Mutating a minibinder against a decapod MGAT4 domain protein

The starting design was a 76-residue minibinder with three helices, set against an MGAT4 A/B/C C-terminal domain-containing protein from Decapoda. All structures and changes in binding described here were computed, and none was measured.

Target sequence, possibly one domain of the protein: MFSSLVKRRFSHVNPTADVVTTIRQYKAYLAEHAYSSAPGMFWGIPKPGDSFDILFPEPLKLSRVVVLTGAAINKKIRDKLLYGSLEISQKFLKMENPKKASCKSFSPVQEFKNGELDMKHLRQLYPQGIQCLRISVGAKQKSWVAITEVAVFTEEDSAAESAAARVGEEGARGGKKSA

Starting design: MSFSKEKAMEAMREKFEEMEEKLSIEEQKEAAKEYIKQYKKEAQELADAGEDDSDRFSELYFALVAVKKYLFRLEN

In silico complex, binder last:
């Protein structure tokens, strides 16, 4: 038996945030494209010490963060972030100028593997909330990087997903996820 | 033959919208996986022919990015 069909699906929507990077941007491949649900990506030249930051207007209780890099179109094109990690901060550095807002006291929590990162269990590690996320560049690489997806899941996303799964399992109308 | 990344991305958006209208979630996942397989195969054939600097190869690159992003959202 098929699962119930849903005529329209709500895709995950990231929480509102400023996206700021020191990675040199290639042409019009903006940092915001990696955070947007629309087709698009950030394309840049990473150097050690560069960062790609997601700054929330207030601390959020996050459950999971996923970062995808590279198209992996063939073996010759190297466009993954090879040497990077996800870092977390709970503290703004500057509050008076939102365009120059940043965070301080970043702590690394997970390294990229194969240009990808999927950090689960953030609620347990940061129950007070997270102010900023950072993708940090740890070492030199010769290749460009394509950051294609930065997906940020909140505690509310987990609760809605669990409720929708129960409804779908019982054969009711399909549930909807909220972002 | 000129390439436009914007046209490639828009074509993929239209394709995904049609799939969302006509297919179940599981059917959409399988279709996306098949597109990934086909695009990677065609890209490899172009690279083997020394045409990895062609407009078609660039089109495949952006299409692959779009469909992998789409598949990620279906799975999450």
């Amino acid at each position: 038996m098929f699962s119930s069909l849903v005529k329209r699906r709500f895709s995950h929507v990231n929480p509102t945030a400023d996206v700021v990077t020191t990675i040199r941007q290639y042409k019009a491949y903006l940092a915001e494209h990696a955070y947007s649900s629309a087709p698009g990506m950030f394309w840049g030249i990473p150097k050690p010490g560069d960062s790609f930051d997601i700054l929330f207007p207030e601390p959020l209780k996050l459950s999971r963060v996923v970062v995808l890099t590279g198209a992996a179109i063939n073996k010759k094109i190297r466009d993954k972030l090879l040497y990077g990690s996800l870092e977390i901060s709970q503290k703004f550095l500057k509050m008076e100028n939102p365009k120059k807002a940043s965070c301080k006291s970043f702590s690394p929590v997970q390294e990229f593997k194969n240009g990808e990162l999927d950090m689960k269990h953030l609620r347990q590690l940061y129950p007070q909330g997270i102010q900023c996320l950072r993708i940090s560049v740890g070492a030199k690489q010769k290749s460009w990087v394509a950051i294609t997806e930065v997906a940020v899941f909140t505690e509310e996303d987990s609760a809605a997903e669990s409720a929708a799964a129960r409804v779908g399992e019982e054969g009711a109308r399909g549930g909807k996820k909220s972002a | 033959m000129s390439f436009s990344k914007e046209k490639a991305m828009e074509a993929m958006r239209e394709k995904f919208e049609e799939m969302e209208e006509k297919l179940s979630i599981e059917e959409q996942k399988e279709a996306a996986k098949e597109y990934i397989k086909q695009y990677k195969k065609e890209a490899q054939e172009l690279a083997d022919a020394g045409e990895d600097d062609s407009d078609r190869f660039s089109e495949l690159y952006f299409a692959l990015v779009a469909v992998k992003k789409y598949l990620f959202r279906l799975e999450n």

Binder helix 3 supplied most of the interface. Its Y61 and V65 lay against target M41 and A71, and K69 hydrogen-bonded to the target backbone. Its F72 covered target V66, L68, E149 and A151, while R73 formed a salt bridge with target E149. Helix 1 rested by target Y29, P39 and G40, and helix 2 reached target I73. Each round mutated the best design so far, called the template.

Round 1, K5→Y + K68→Q + N76→Q, gave stronger predicted binding. K5 had leaned only on target Y29, whereas the tyrosine also covered target A28, H33 and G40 and hydrogen-bonded to H33 and the M41 backbone. A ring with a polar tip plausibly suited this partly aromatic site. Q68 lost the lysine's bond to the target A71 backbone, while Q76 kept a bond to target R64 and reached target F153. All three entered the template, though none could be credited alone.

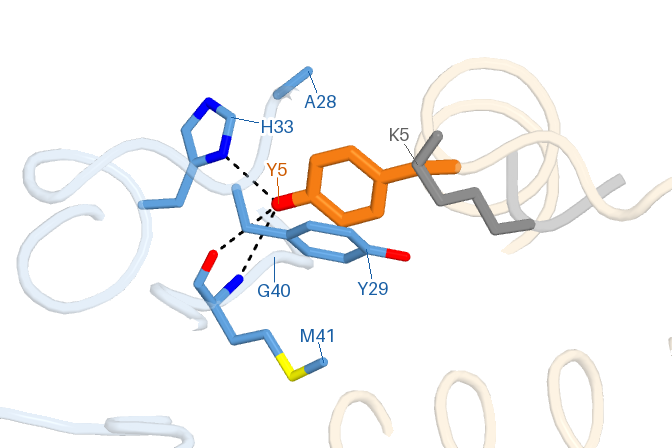
K5→Y beside target A28, Y29, H33, G40 and M41, with the old side chain gray, the new one orange and target residues blue. Only one of the repeated predictions is pictured each time, with dashes for its possible hydrogen bonds; only those that persist from model to model count as bonds in the text.

In round 2, F3→H + Y5→R + K40→R was predicted to be very harmful. The variant could not be placed reliably on the target. Binder F3 and K40 had only grazed the surface, so losing the well-seated Y5 ring seemed the likeliest cause.

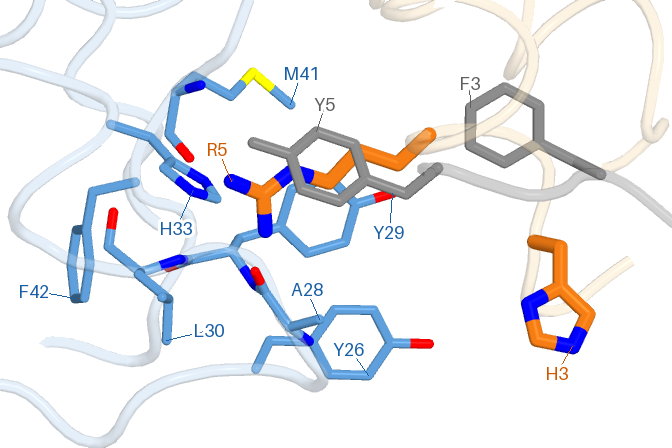
Y5→R and F3→H near target A28, Y29, H33 and M41, with the variant laid onto the earlier design's pose.

Round 3 made Q76→L, and predicted binding was weaker. Leucine touched target H12 and F153 but could not make glutamine's hydrogen bond to target R64, and binder R73 lost bonds to the backbone of target H12 and Y35. Nonpolar contact apparently did not make up for the missing amide.

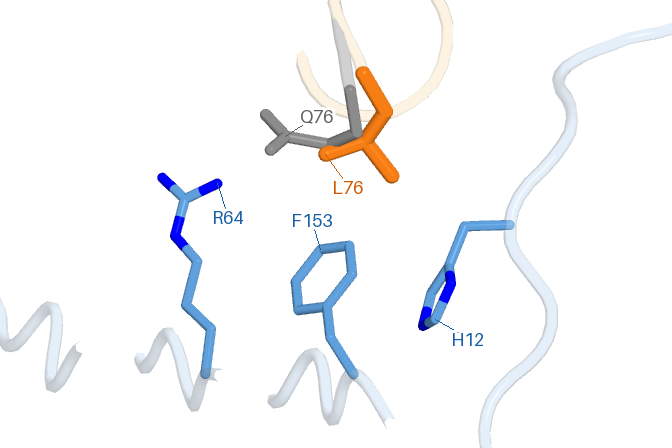
Q76→L among target H12, R64 and F153.

Y5→V + F16→Y + V65→A, in round 4, was predicted to be harmful. V5 still met target A28 and Y29 but lacked the tyrosine's reach and hydrogen bonds. A65 scarcely reached target M41 and T148, where valine had fitted, while Y16 stayed on target P39. Either shortened side chain could have been responsible.

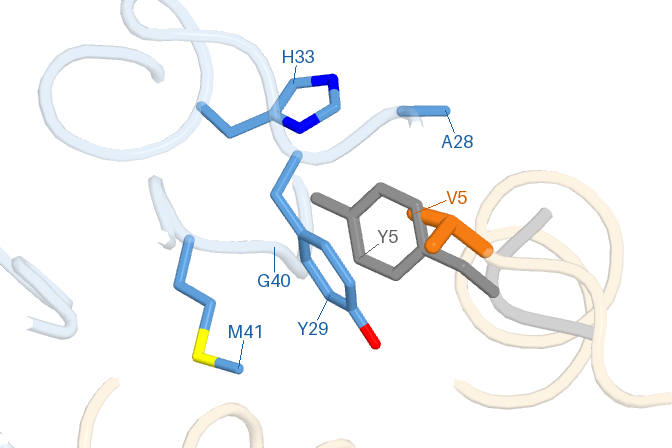
Y5→V beside target A28, Y29, H33, G40 and M41.

With R13→H + F72→T in round 5, predicted binding was much weaker. No dependable pose emerged. R13 had rested on target P39, and F72 on the strand surface around target V66 and L68, a largely nonpolar patch that a small, polar threonine probably could not cover.

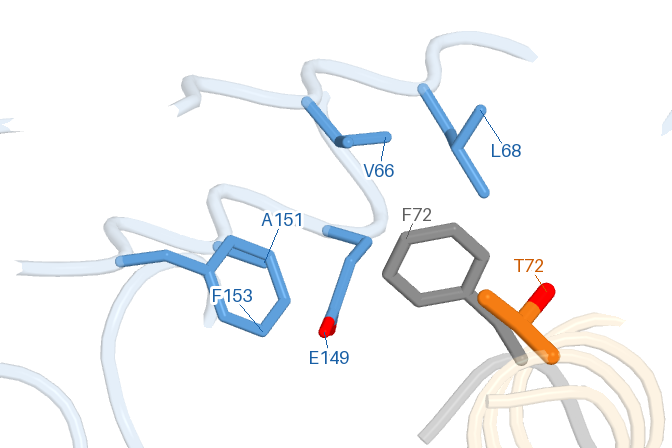
F72→T by target V66, L68, E149, A151 and F153.

Round 6 tried Y5→P + I25→P, which was predicted to be very harmful. Of the tyrosine's partners, P5 retained only target Y29, although P25 made fuller contact with target F10 than isoleucine had. Proline lacks a backbone NH, so these mutations may also have disturbed helices 1 and 2.

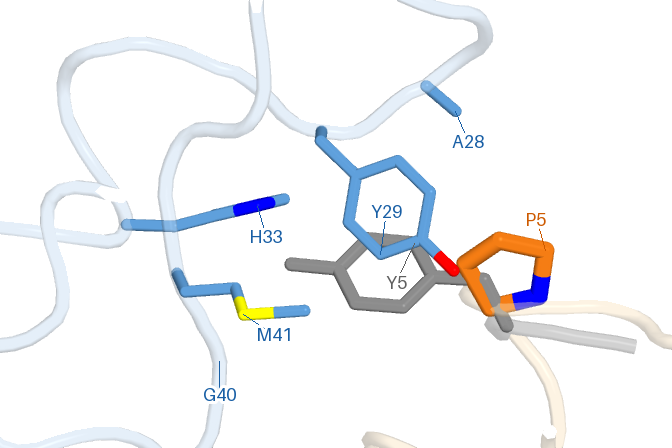
Y5→P beside target A28, Y29, H33, G40 and M41.

Round 7, K40→L + V65→Y + R73→H, left predicted binding far weaker, and the variant's placement was uncertain. R73 had bonded to the backbone of target H12 and Y35 and paired with target E149, a role that a shorter, mostly neutral histidine would struggle to fill. Y65 may also have crowded target M41 and T148.

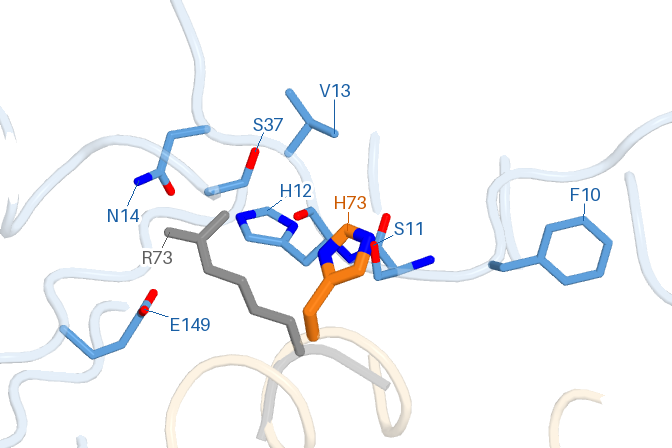
R73→H near target H12, S37 and E149, with the variant laid onto the earlier design's pose.

The round 8 combination, F16→Y + L64→Y + F72→L, was predicted to be very harmful. There was no trustworthy pose to inspect. Leucine at 72 remained nonpolar but gave up the broad ring, and Y64 added bulk beside target A71 and I73. Either could have mattered.

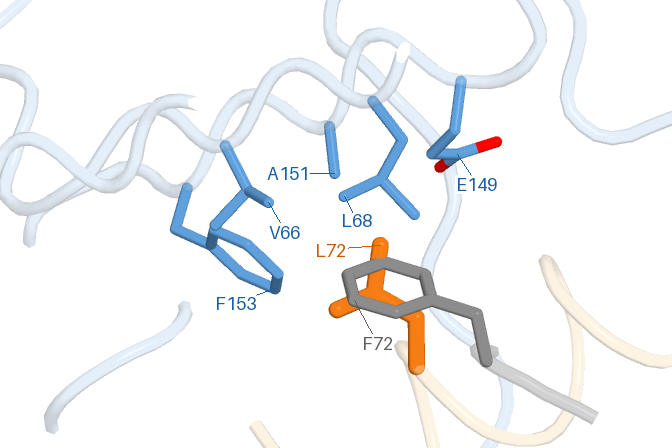
F72→L by target V66, L68, E149, A151 and F153.

Round 9 made K22→N, and predicted binding was much stronger. Neither side chain at this helix 1 position held a lasting contact with the target. On helix 2, however, binder K40 and Q44 gained hydrogen bonds to the backbone of target A72 and I73, respectively. The helices may have settled differently, but the contacts did not show why. N22 joined the template.

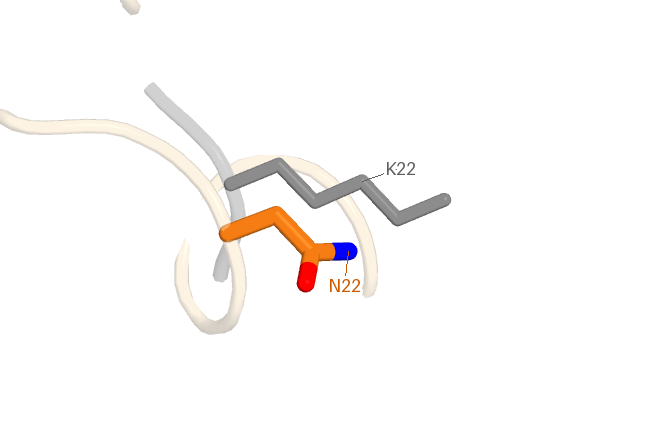
K22→N, with no target residue close enough to be drawn.

In round 10, F3→G + I25→T + K40→D was predicted to be very harmful. The binder shifted on the target. G3 had no stable contact, T25 left target F10, and D40 bonded to the backbone of target N74 instead of A72. Binder Q44 also lost its bond to target I73. The shorter, oppositely charged residue at 40 may have upset the fit along this loop, though it was not tested alone.

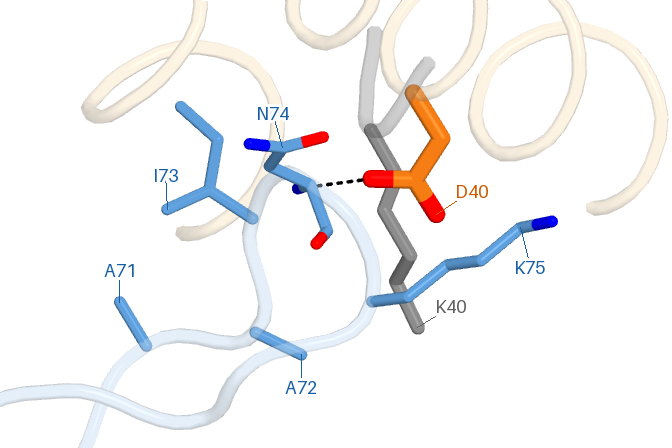
K40→D along target A71, A72, I73, N74 and K75.

F72→A alone, in round 11, made predicted binding far weaker. Alanine abandoned target V66, L68, E149 and A151 and met target R9 in a shifted pose. Even the distant bond from binder Y5 to target H33 disappeared, suggesting that the F72 ring helped position the whole binder.

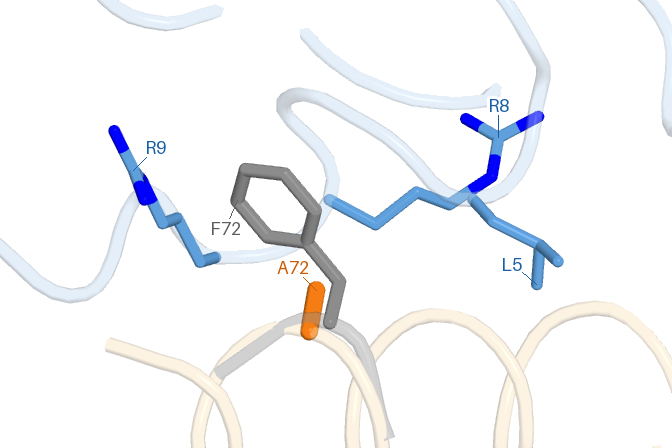
F72→A near target L5, R8 and R9, with the old binder laid onto the new pose.

Round 12's mutation, F62→W, was predicted to be very harmful. Phenylalanine had lain against target P39, G40 and M41, whereas tryptophan met target Y29, M41 and W43. Binder K40, A43 and Q44 lost contacts with target A72 and I73, so the larger ring may have levered helix 2 away.

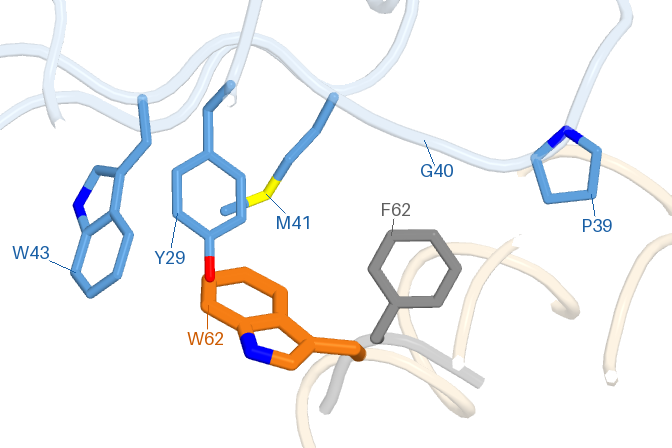
F62→W among target Y29, P39, G40, M41 and W43.

In round 13, M9→H was predicted to be harmless, with no clear gain. Methionine's contact with target H33 and P39 gave way to a hydrogen bond to the P39 backbone. Binder E20 gained a salt bridge with target R9, while binder Y61 lost target M41. The exchanges seemed to cancel, and the template kept M9.

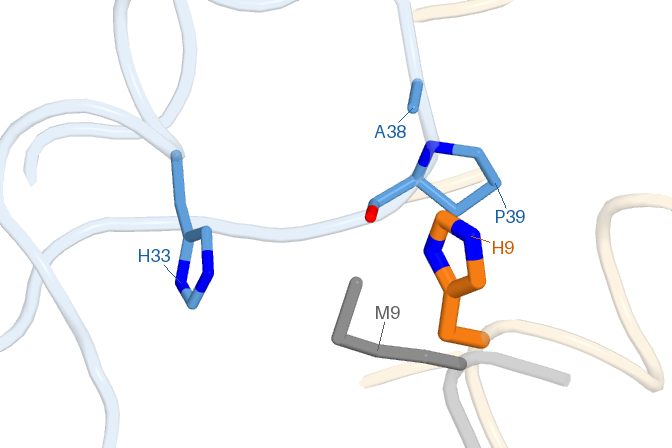
M9→H beside target H33, A38 and P39.

Round 14 paired D48→S + F62→V, and predicted binding was stronger. S48 gave up a hydrogen bond to target N74 and V62 touched only target M41, but binder Y5 and M9 both gained contact with target G40. Less bulk at 62 may have let helix 1 sit closer, although the two mutations were not separated. Both were carried into the template.

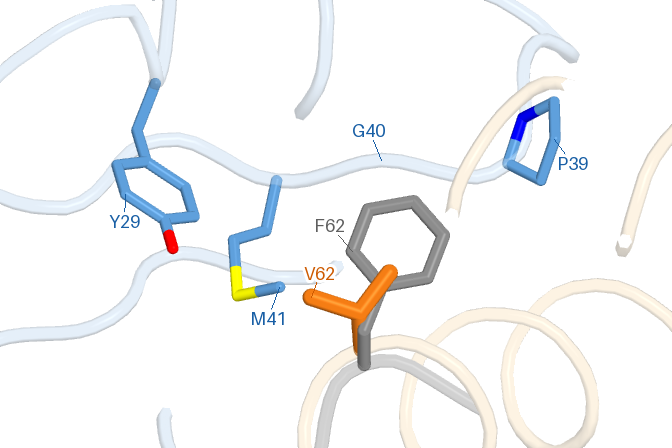
F62→V by target Y29, P39, G40 and M41.

R13→E + V62→F + Q68→K, in round 15, was predicted to be very harmful. E13 still touched target P39, and K68 bonded to the target A71 backbone, as Q68 did in this template. F62 again occupied target P39 and G40, while binder Y5 and M9 lost G40. That fitted crowding at 62, but the charge changes at 13 and 68 could also have contributed.

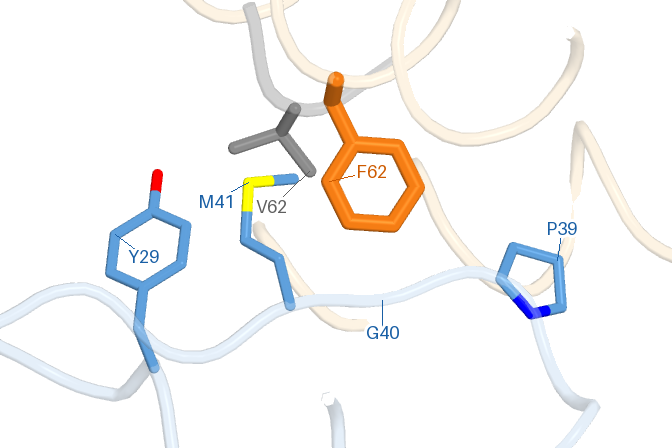
V62→F by target Y29, P39, G40 and M41.

After M9→H + K29→W + R73→H in round 16, predicted binding was much weaker, and no reliable complex was obtained. M9→H had been tolerated on an earlier template, and K29 had no lasting target contact. Suspicion therefore fell, as in round 7, on losing R73's hydrogen bonds and its salt bridge with target E149.

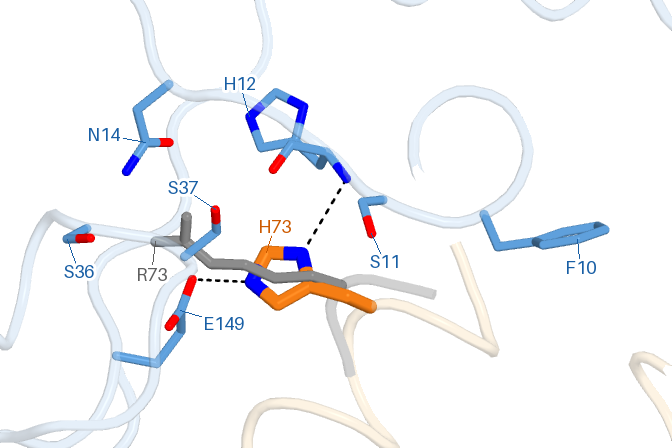
R73→H near target H12, S36, S37 and E149.

Round 17 made K69→T, which was predicted to be very harmful. Lysine had hydrogen-bonded to the backbone of target H33, S36 and A38. Threonine stayed against target E149 but bonded to the target T148 backbone instead, and binder Y5 lost its bond to target H33. The loop's carbonyls probably needed lysine's long reach and charged tip.

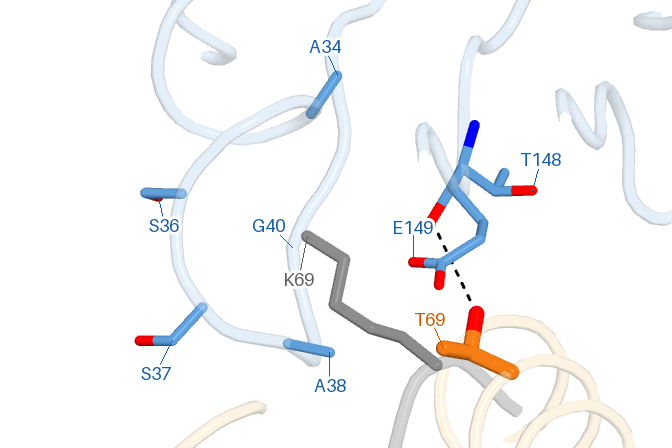
K69→T among target S36, A38, T148 and E149.

The best design was the round 14 template, carrying K5→Y + K22→N + D48→S + F62→V + K68→Q + N76→Q. Its predicted binding was much stronger than that of the starting design, and its interface was modelled with confidence.

Final design: MSFSYEKAMEAMREKFEEMEENLSIEEQKEAAKEYIKQYKKEAQELASAGEDDSDRFSELYVALVAVQKYLFRLEQ

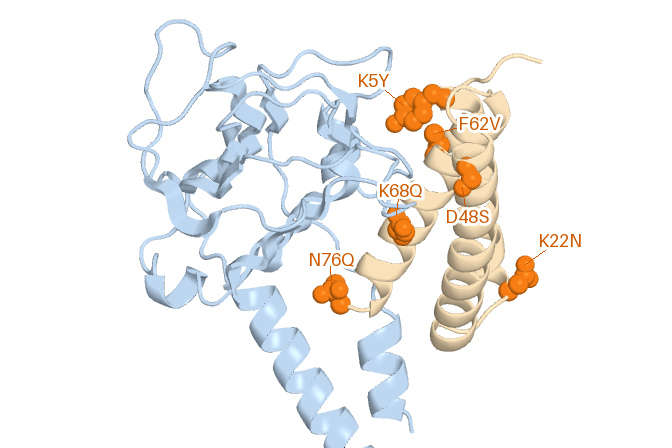
The whole final complex, with the target pale blue, the binder pale orange and side chains that differ from the start as orange spheres.

For this target, the predictions favored a binder anchored through helix 3. Single mutations supported a phenylalanine at 72 over target V66, L68 and A151, a lysine at 69 reaching the backbone of target H33, S36 and A38, and an amide at 76 for target R64. Combined mutations pointed less firmly to arginine at 73 for target E149, valine at 65 against target M41 and T148, and tyrosine at 5 by target Y29 and H33.

The predictions also favored a compact nonpolar residue at binder position 62 and, for unclear reasons, asparagine at 22, which came with helix 2 bonding to the target A72 and I73 backbone. They disfavored shortening binder residues 69 or 72, leucine at 76 and tryptophan at 62, as well as the combinations that replaced Y5, put histidine at 73 or introduced prolines into the helices.